# Designing a minibinder against a CENP-V/GFA domain-containing protein

The binder covers a surface of this CENP-V/GFA domain-containing protein made of β-strands, their neighbouring loops and the end of the chain. It is a helical protein of 91 residues, and it initially meets the target through its first, second and fourth helices. Nothing here is measured: all structures and binding effects are computational predictions.

Target sequence: MPEARTYHGQCHCGAVRYEATTDLSSLADCNCSRCRRLGWIMQSLPAENFRLISGEDRLTLYHFNTMGIDHLFCATCGIESFARGHDGEGRELVMINVNCLEDAPPVDRAAISHWDGASF

Starting binder sequence: SLRAPLLGKVLPFYFVIQEHGAGSPKALAQVRREAAKVAAEPGLDLDPAVRRRAEDFLRRSRRLQGKDPEAAYSFLEQALNELSRALMANQ

Here is the predicted structure of the unmutated complex.
Amino acid sequence: MPEARTYHGQCHCGAVRYEATTDLSSLADCNCSRCRRLGWIMQSLPAENFRLISGEDRLTLYHFNTMGIDHLFCATCGIESFARGHDGEGRELVMINVNCLEDAPPVDRAAISHWDGASF
Amino acid sequence: SLRAPLLGKVLPFYFVIQEHGAGSPKALAQVRREAAKVAAEPGLDLDPAVRRRAEDFLRRSRRLQGKDPEAAYSFLEQALNELSRALMANQ
Repeated sequence: MPEARTYHGQCHCGAVRYEATTDLSSLADCNCSRCRRLGWIMQSLPAENFRLISGEDRLTLYHFNTMGIDHLFCATCGIESFARGHDGEGRELVMINVNCLEDAPPVDRAAISHWDGASF
Repeated sequence: SLRAPLLGKVLPFYFVIQEHGAGSPKALAQVRREAAKVAAEPGLDLDPAVRRRAEDFLRRSRRLQGKDPEAAYSFLEQALNELSRALMANQ
């Protein structure tokens, strides 16, 4: 079982920075219209494993479809380095963009789960 | 243990159903299949009552797909709640 570590993530220009503690054991991508354009590899965490260090006032919010997910991207460089959601009982969840982690090991692409969001 | 990795598998299911909604039957069907695998994981010491409730919710969600999409969504979310709550409680 891989060990959880604290990783440091940021957008491209560095205005948005965070820490995420995770074992990176549930990597996913999605072929839906938004994820296809973004190209991100995702890892979800409980909010207590995520800490925004800086750049809260530099984030732009995007909602679409059900409006249930806060897609947050840097107003300067356009990178969505994380998103926020909730479980069904209102507990806060975070999904990080693994490509934004500065100190993560190379992604094992064979371990990525593929969600079919395009089949509408 | 299997609980931390399996919790990590369940959390993205919420993002998928919330992003796509009750009107996206293929995405919800994929989540139902993946959630069923978590509920049935052989090495997981899941309370049998929790497992039964989650499996019941998944079955009800599947039966309502195409008939009452909002109810199908709600039962799927309730299945996810059973799984995530149980996986968190033993962390």

Every substitution is in the binder, and each trial is built on and compared with the best design so far.

## Trial 1: Position 30

Changing Q to E at position 30, in helix 2, makes predicted binding stronger. The glutamine packs against target W115 and hydrogen-bonds to the backbone of target H114 and D116. Glutamate, whose charged side chain cannot donate such bonds, keeps W115 and reaches target F120. Binder V16 and S24 also engage F120, while binder H20 and E34 lose contacts. Recruiting this terminal aromatic residue may outweigh the losses. E30 is carried forward.

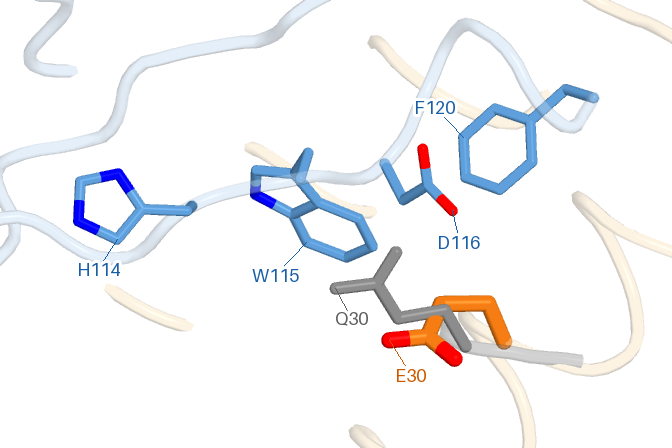
Q to E at position 30 near target H114, W115, D116 and F120, with the old side chain gray, the new one orange and target residues blue. In every panel, a dashed line is a polar contact in that particular model; the text follows the consensus of the predictions, so the two can differ.

## Trial 2: Positions 14 and 16

With Y to N at position 14 and V to L at position 16, predicted binding is much weaker. Both lie in helix 1. Asparagine still meets target D87 and L93, but offers less nonpolar surface than tyrosine. Leucine keeps target W115 and loses F120, and binder V31 leaves W115. Either substitution could be responsible, and neither is kept.

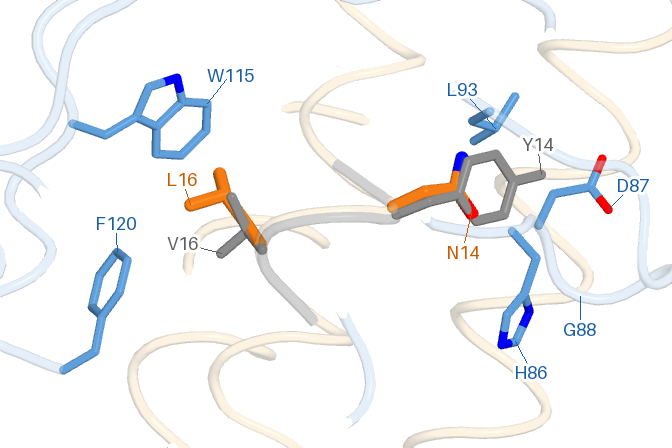
Y to N at position 14 and V to L at position 16, with target D87, L93, W115 and F120.

## Trial 3: Position 14

On its own, Y to T at position 14 has a negative predicted effect. Tyrosine spans target D87 and L93, whereas the shorter threonine reaches only L93. The broad ring probably covers this partly polar, partly hydrophobic patch more fully, and Y14 stays.

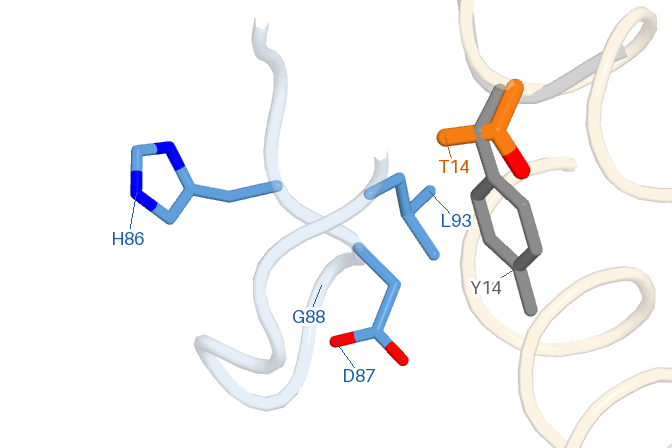
Y to T at position 14, beside target D87 and L93.

## Trial 4: Position 85

Predicted binding is weaker after R to Y at position 85, in helix 4. Arginine forms a salt bridge with target E89. Tyrosine instead packs against target P46, E48, R91 and L93 and hydrogen-bonds to E48. The binder also sits differently on the target, so the lost charge pair may be only part of the explanation. R85 is retained.

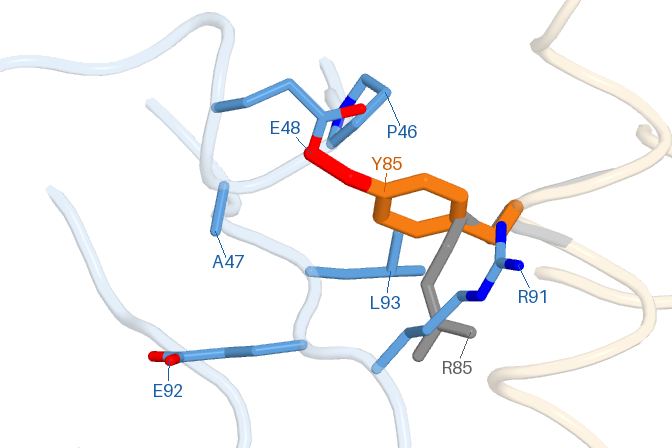
R to Y at position 85 near target P46, E48, R91 and L93, with the old binder laid onto the new pose.

## Trial 5: Position 16

The substitution V to N at position 16 has a large negative predicted effect. Valine touches both target W115 and F120; asparagine touches only W115. A polar amide gives up favorable interactions with water when it packs against aromatic rings, which may explain why the compact, hydrophobic valine does better. V16 remains.

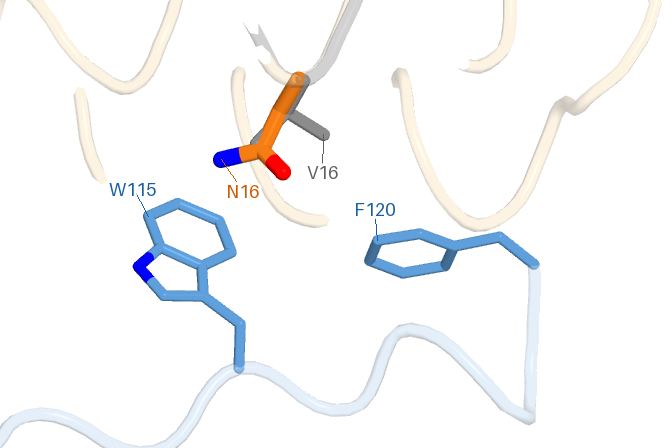
V to N at position 16, with target W115 and F120.

## Trial 6: Position 77

Replacing E with D at position 77, in helix 4, leaves predicted binding far weaker. Glutamate rests against target G88, which the shorter aspartate only grazes, and binder E30 loses target F120. The charge is unchanged, so reach or aspartate's lower helix propensity may matter, although the contacts hardly explain so large an effect. The substitution is dropped.

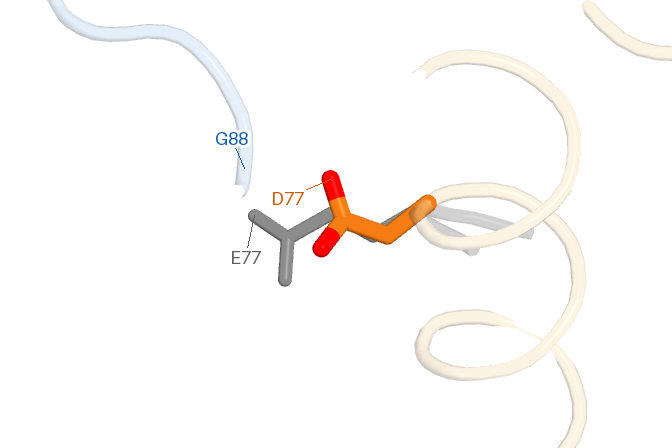
E to D at position 77, next to target G88.

## Trial 7: Positions 18 and 30

Pairing Q to D at position 18 with E to Q at position 30 gives much weaker predicted binding. In helix 1, aspartate preserves the contacts with target T66 and I69 but loses glutamine's packing on target H86 and its hydrogen bond to that residue's backbone. Q30 restores its original hydrogen bonds, while binder positions 16, 24 and 30 all release target F120. Undoing trial 1 probably contributes, leaving the cost of D18 uncertain. Both are discarded.

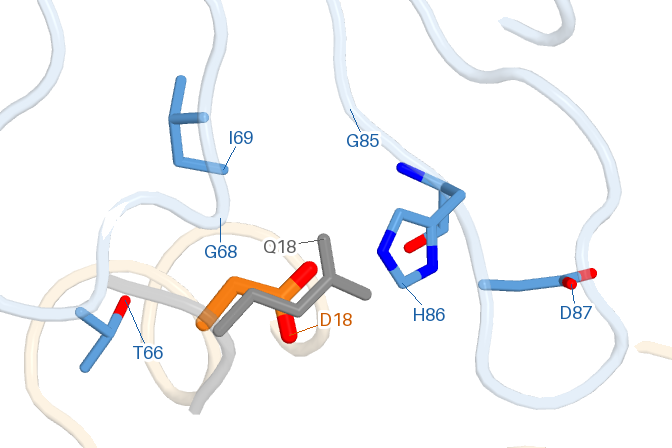
Q to D at position 18, with target T66, I69 and H86.

## Trial 8: Position 24

S to P at position 24 leaves predicted binding about the same. In this binder loop, serine hydrogen-bonds to the backbone of target F120. Proline has no hydrogen-bond donor and only brushes F120, and binder V16 loses that partner too. These individual contacts appear dispensable here, but with no gain, S24 stays.

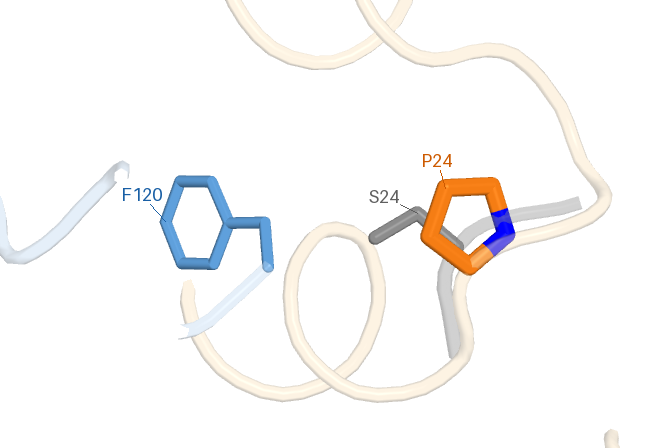
S to P at position 24, beside target F120.

## Trial 9: Positions 26 and 88

Together, K to H at position 26 and M to R at position 88 have a positive predicted effect. In helix 2, histidine packs against target F120, as lysine does. In helix 4, methionine has no lasting target contact, whereas arginine forms salt bridges with target E48 and D87, despite the like charge of target R91 nearby. These charge pairs are a plausible source of the gain, but neither substitution is tested alone. Both are carried forward.

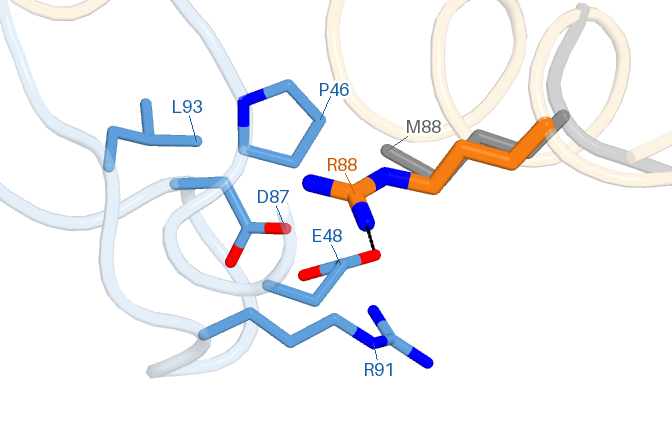
M to R at position 88, near target E48, D87 and R91.

## Trial 10: Positions 16 and 19

Predicted binding becomes far weaker with V to Y at position 16 and E to W at position 19. Tyrosine keeps target W115 and hydrogen-bonds to the backbone of target D116, but loses F120. Further along helix 1, tryptophan packs on target C35 and I69, giving up glutamate's contact with target F64 and its hydrogen bonds with target N65 and H71. Binder Q18 also loses its bond with target T66. The bulky rings may disturb a close fit, though their separate effects are unknown. Neither is adopted.

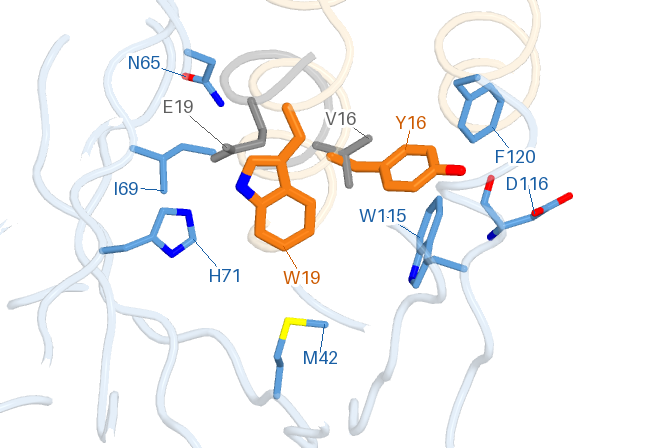
V to Y at position 16 and E to W at position 19, with target N65, I69, H71, W115, D116 and F120.

## Trial 11: Position 31

For V to A at position 31, in helix 2, the predicted effect is negative. Valine packs against target W115, while alanine makes no consistent contact, and neighbouring binder E30 loses W115 as well. A methyl group seems too small to cover this side of the tryptophan, so V31 is kept.

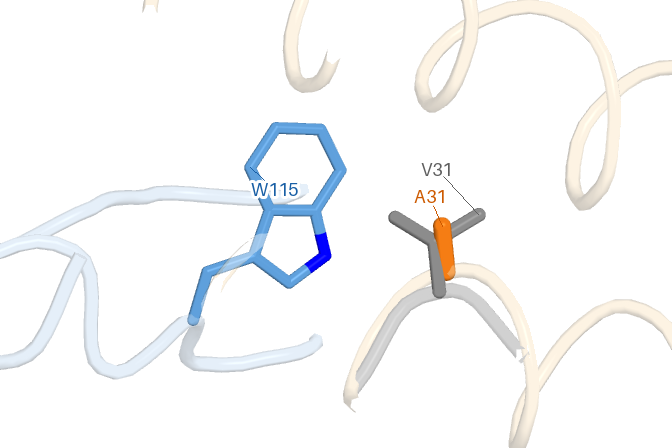
V to A at position 31, beside target W115.

## Trial 12: Position 12

Predicted binding is stronger with P to F at position 12, in helix 1. Proline touches target S44. Phenylalanine instead reaches target A28, M42, M95 and W115, a hydrophobic cluster well suited to an aromatic ring. Binder P5 and K9 lose hydrogen bonds with target S26, but the new packing apparently more than compensates. Removing proline may also steady the helix. F12 joins the best design so far.

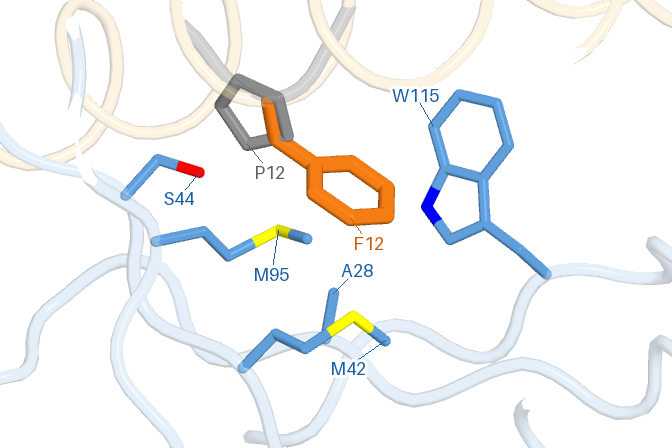
P to F at position 12, among target A28, M42, S44, M95 and W115.

## Trial 13: Positions 13 and 19

Combining F to Y at position 13 with E to R at position 19 has a strongly negative predicted effect. Phenylalanine packs on target W115, but tyrosine finds no stable partner. Arginine touches target F64 and M67, losing glutamate's packing on target I69 and hydrogen bonds with target T66 and H71. Binder F12 and F15 also shed contacts. Either the added hydroxyl or the charge reversal could unsettle helix 1, and the pair is rejected.

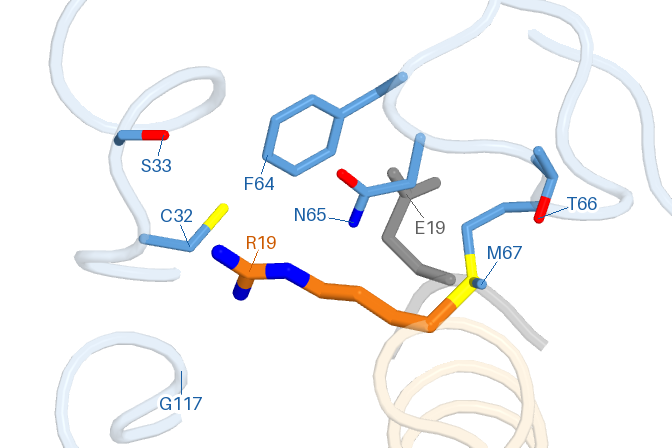
E to R at position 19, near target F64, T66 and M67.

## Trial 14: Position 12

F to Y at position 12 produces no clear change in predicted binding. Both rings pack against target A28, M42, M95 and W115. The site appears to accept the hydroxyl without rewarding it, and F12 stays.

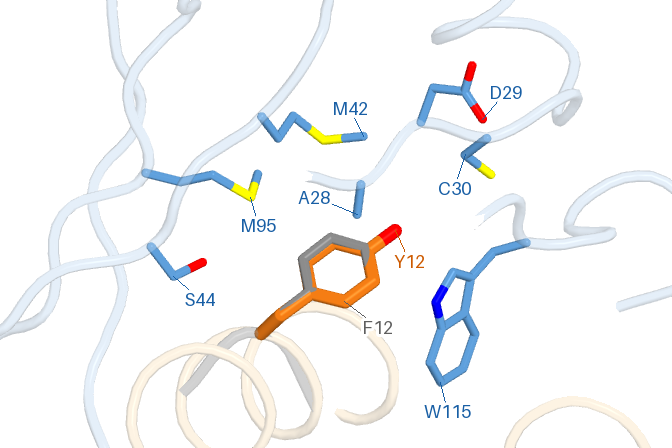
F to Y at position 12, with target A28, M42, M95 and W115.

## Trial 15: Position 20

The predicted effect of H to Y at position 20, in helix 1, is neutral. Either ring packs against target F120, though with tyrosine, binder S24 loses its hydrogen bond to that residue. The larger ring seems to add little, so H20 remains.

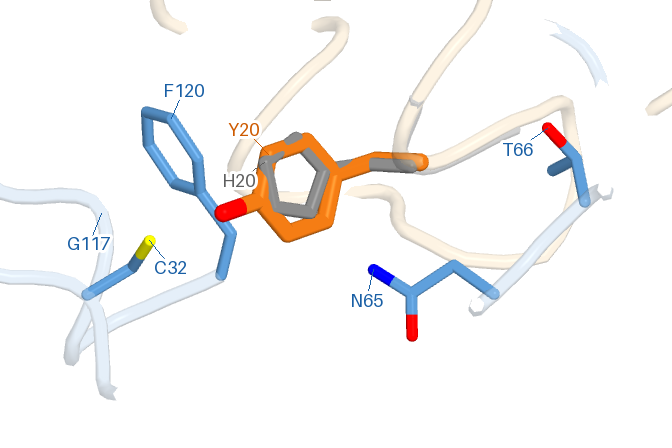
H to Y at position 20, beside target F120.

## Trial 16: Position 11

After L to A at position 11, in helix 1, predicted binding is essentially unchanged. Leucine touches target S44, L45, P46 and L93, while alanine retains S44 and L93. Leucine's extra reach apparently contributes little, a reminder that a contact need not be important. L11 is left in place.

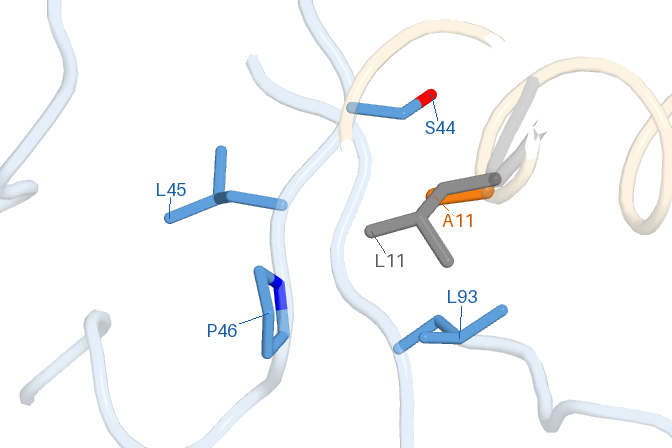
L to A at position 11, with target S44, L45, P46 and L93.

## Trial 17: Position 77

E to K at position 77 has no appreciable predicted effect. Lysine rests against target G88 just as glutamate does, despite the opposite charge. Together with trial 6, this suggests that a long, helix-compatible side chain matters more here than charge. E77 is retained.

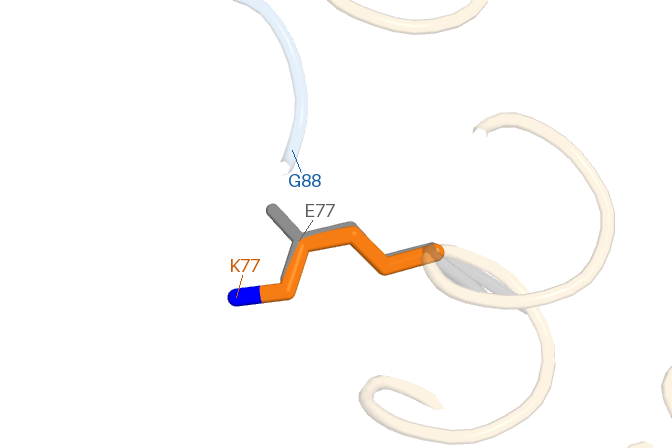
E to K at position 77, next to target G88.

## Trial 18: Positions 12 and 20

With both F to Y at position 12 and H to Y at position 20, predicted binding holds level. Y12 occupies the same target cluster as phenylalanine, and Y20 takes over histidine's packing on target F120. These individually neutral substitutions show no joint benefit and are not carried forward.

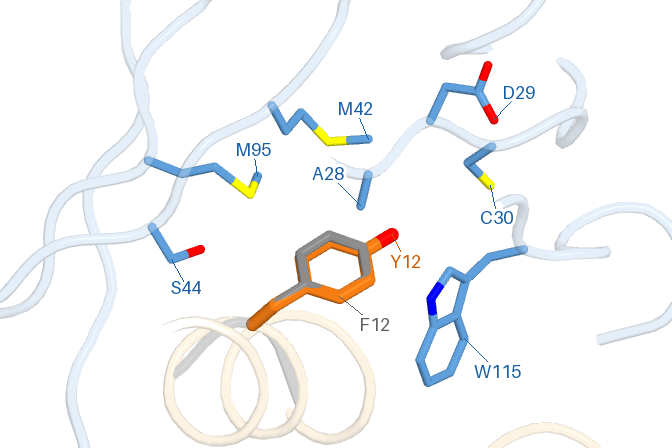
F to Y at position 12, near target A28, M42, M95 and W115.

## Trial 19: Position 26

Exchanging H for F at position 26 makes little difference to predicted binding. Both side chains pack against target F120, so this contact seems indifferent to the ring's polarity. H26 stays.

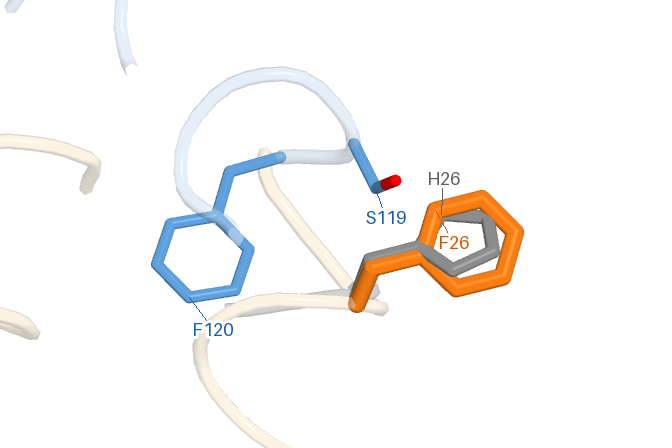
H to F at position 26, with target S119 and F120.

## The final design

The best design overall comes from trial 12. It carries P to F at position 12, K to H at position 26, Q to E at position 30 and M to R at position 88. Its predicted binding is much stronger than that of the starting design, and its interface is modelled with confidence.

Final binder sequence: SLRAPLLGKVLFFYFVIQEHGAGSPHALAEVRREAAKVAAEPGLDLDPAVRRRAEDFLRRSRRLQGKDPEAAYSFLEQALNELSRALRANQ

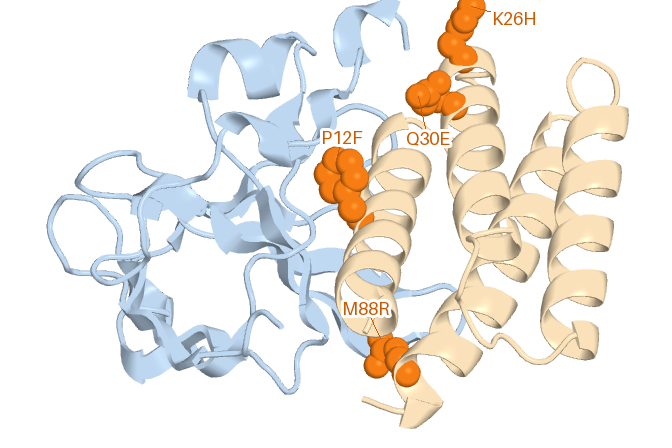
The whole final complex, with the target pale blue, the binder pale orange and side chains that differ from the start as orange spheres.

## What this target wants from a binder

The predictions favor nonpolar packing along helix 1: F or Y at position 12 against target A28, M42, M95 and W115, and Y14 across target D87 and L93. Binder F15 also packs extensively on the target's strands, but is never varied. Around target W115 and F120, they favor compact, hydrophobic V16 and V31, along with E30.

At the polar sites, the predictions favor R85 facing target E89 and a long side chain, E or K, at position 77. Binder R88 beside target E48 and D87, Q18 beside target H86, E19 beside target H71 and F13 on target W115 also belong to the favored design, although each is changed only alongside another residue.

Positions 11, 20, 24 and 26 tolerate the alternatives tried. The predictions argue against small polar residues at positions 14 and 16, shortening position 31 or 77, and tyrosine at position 85. They also disfavor the tested pairs that put tryptophan or arginine at position 19.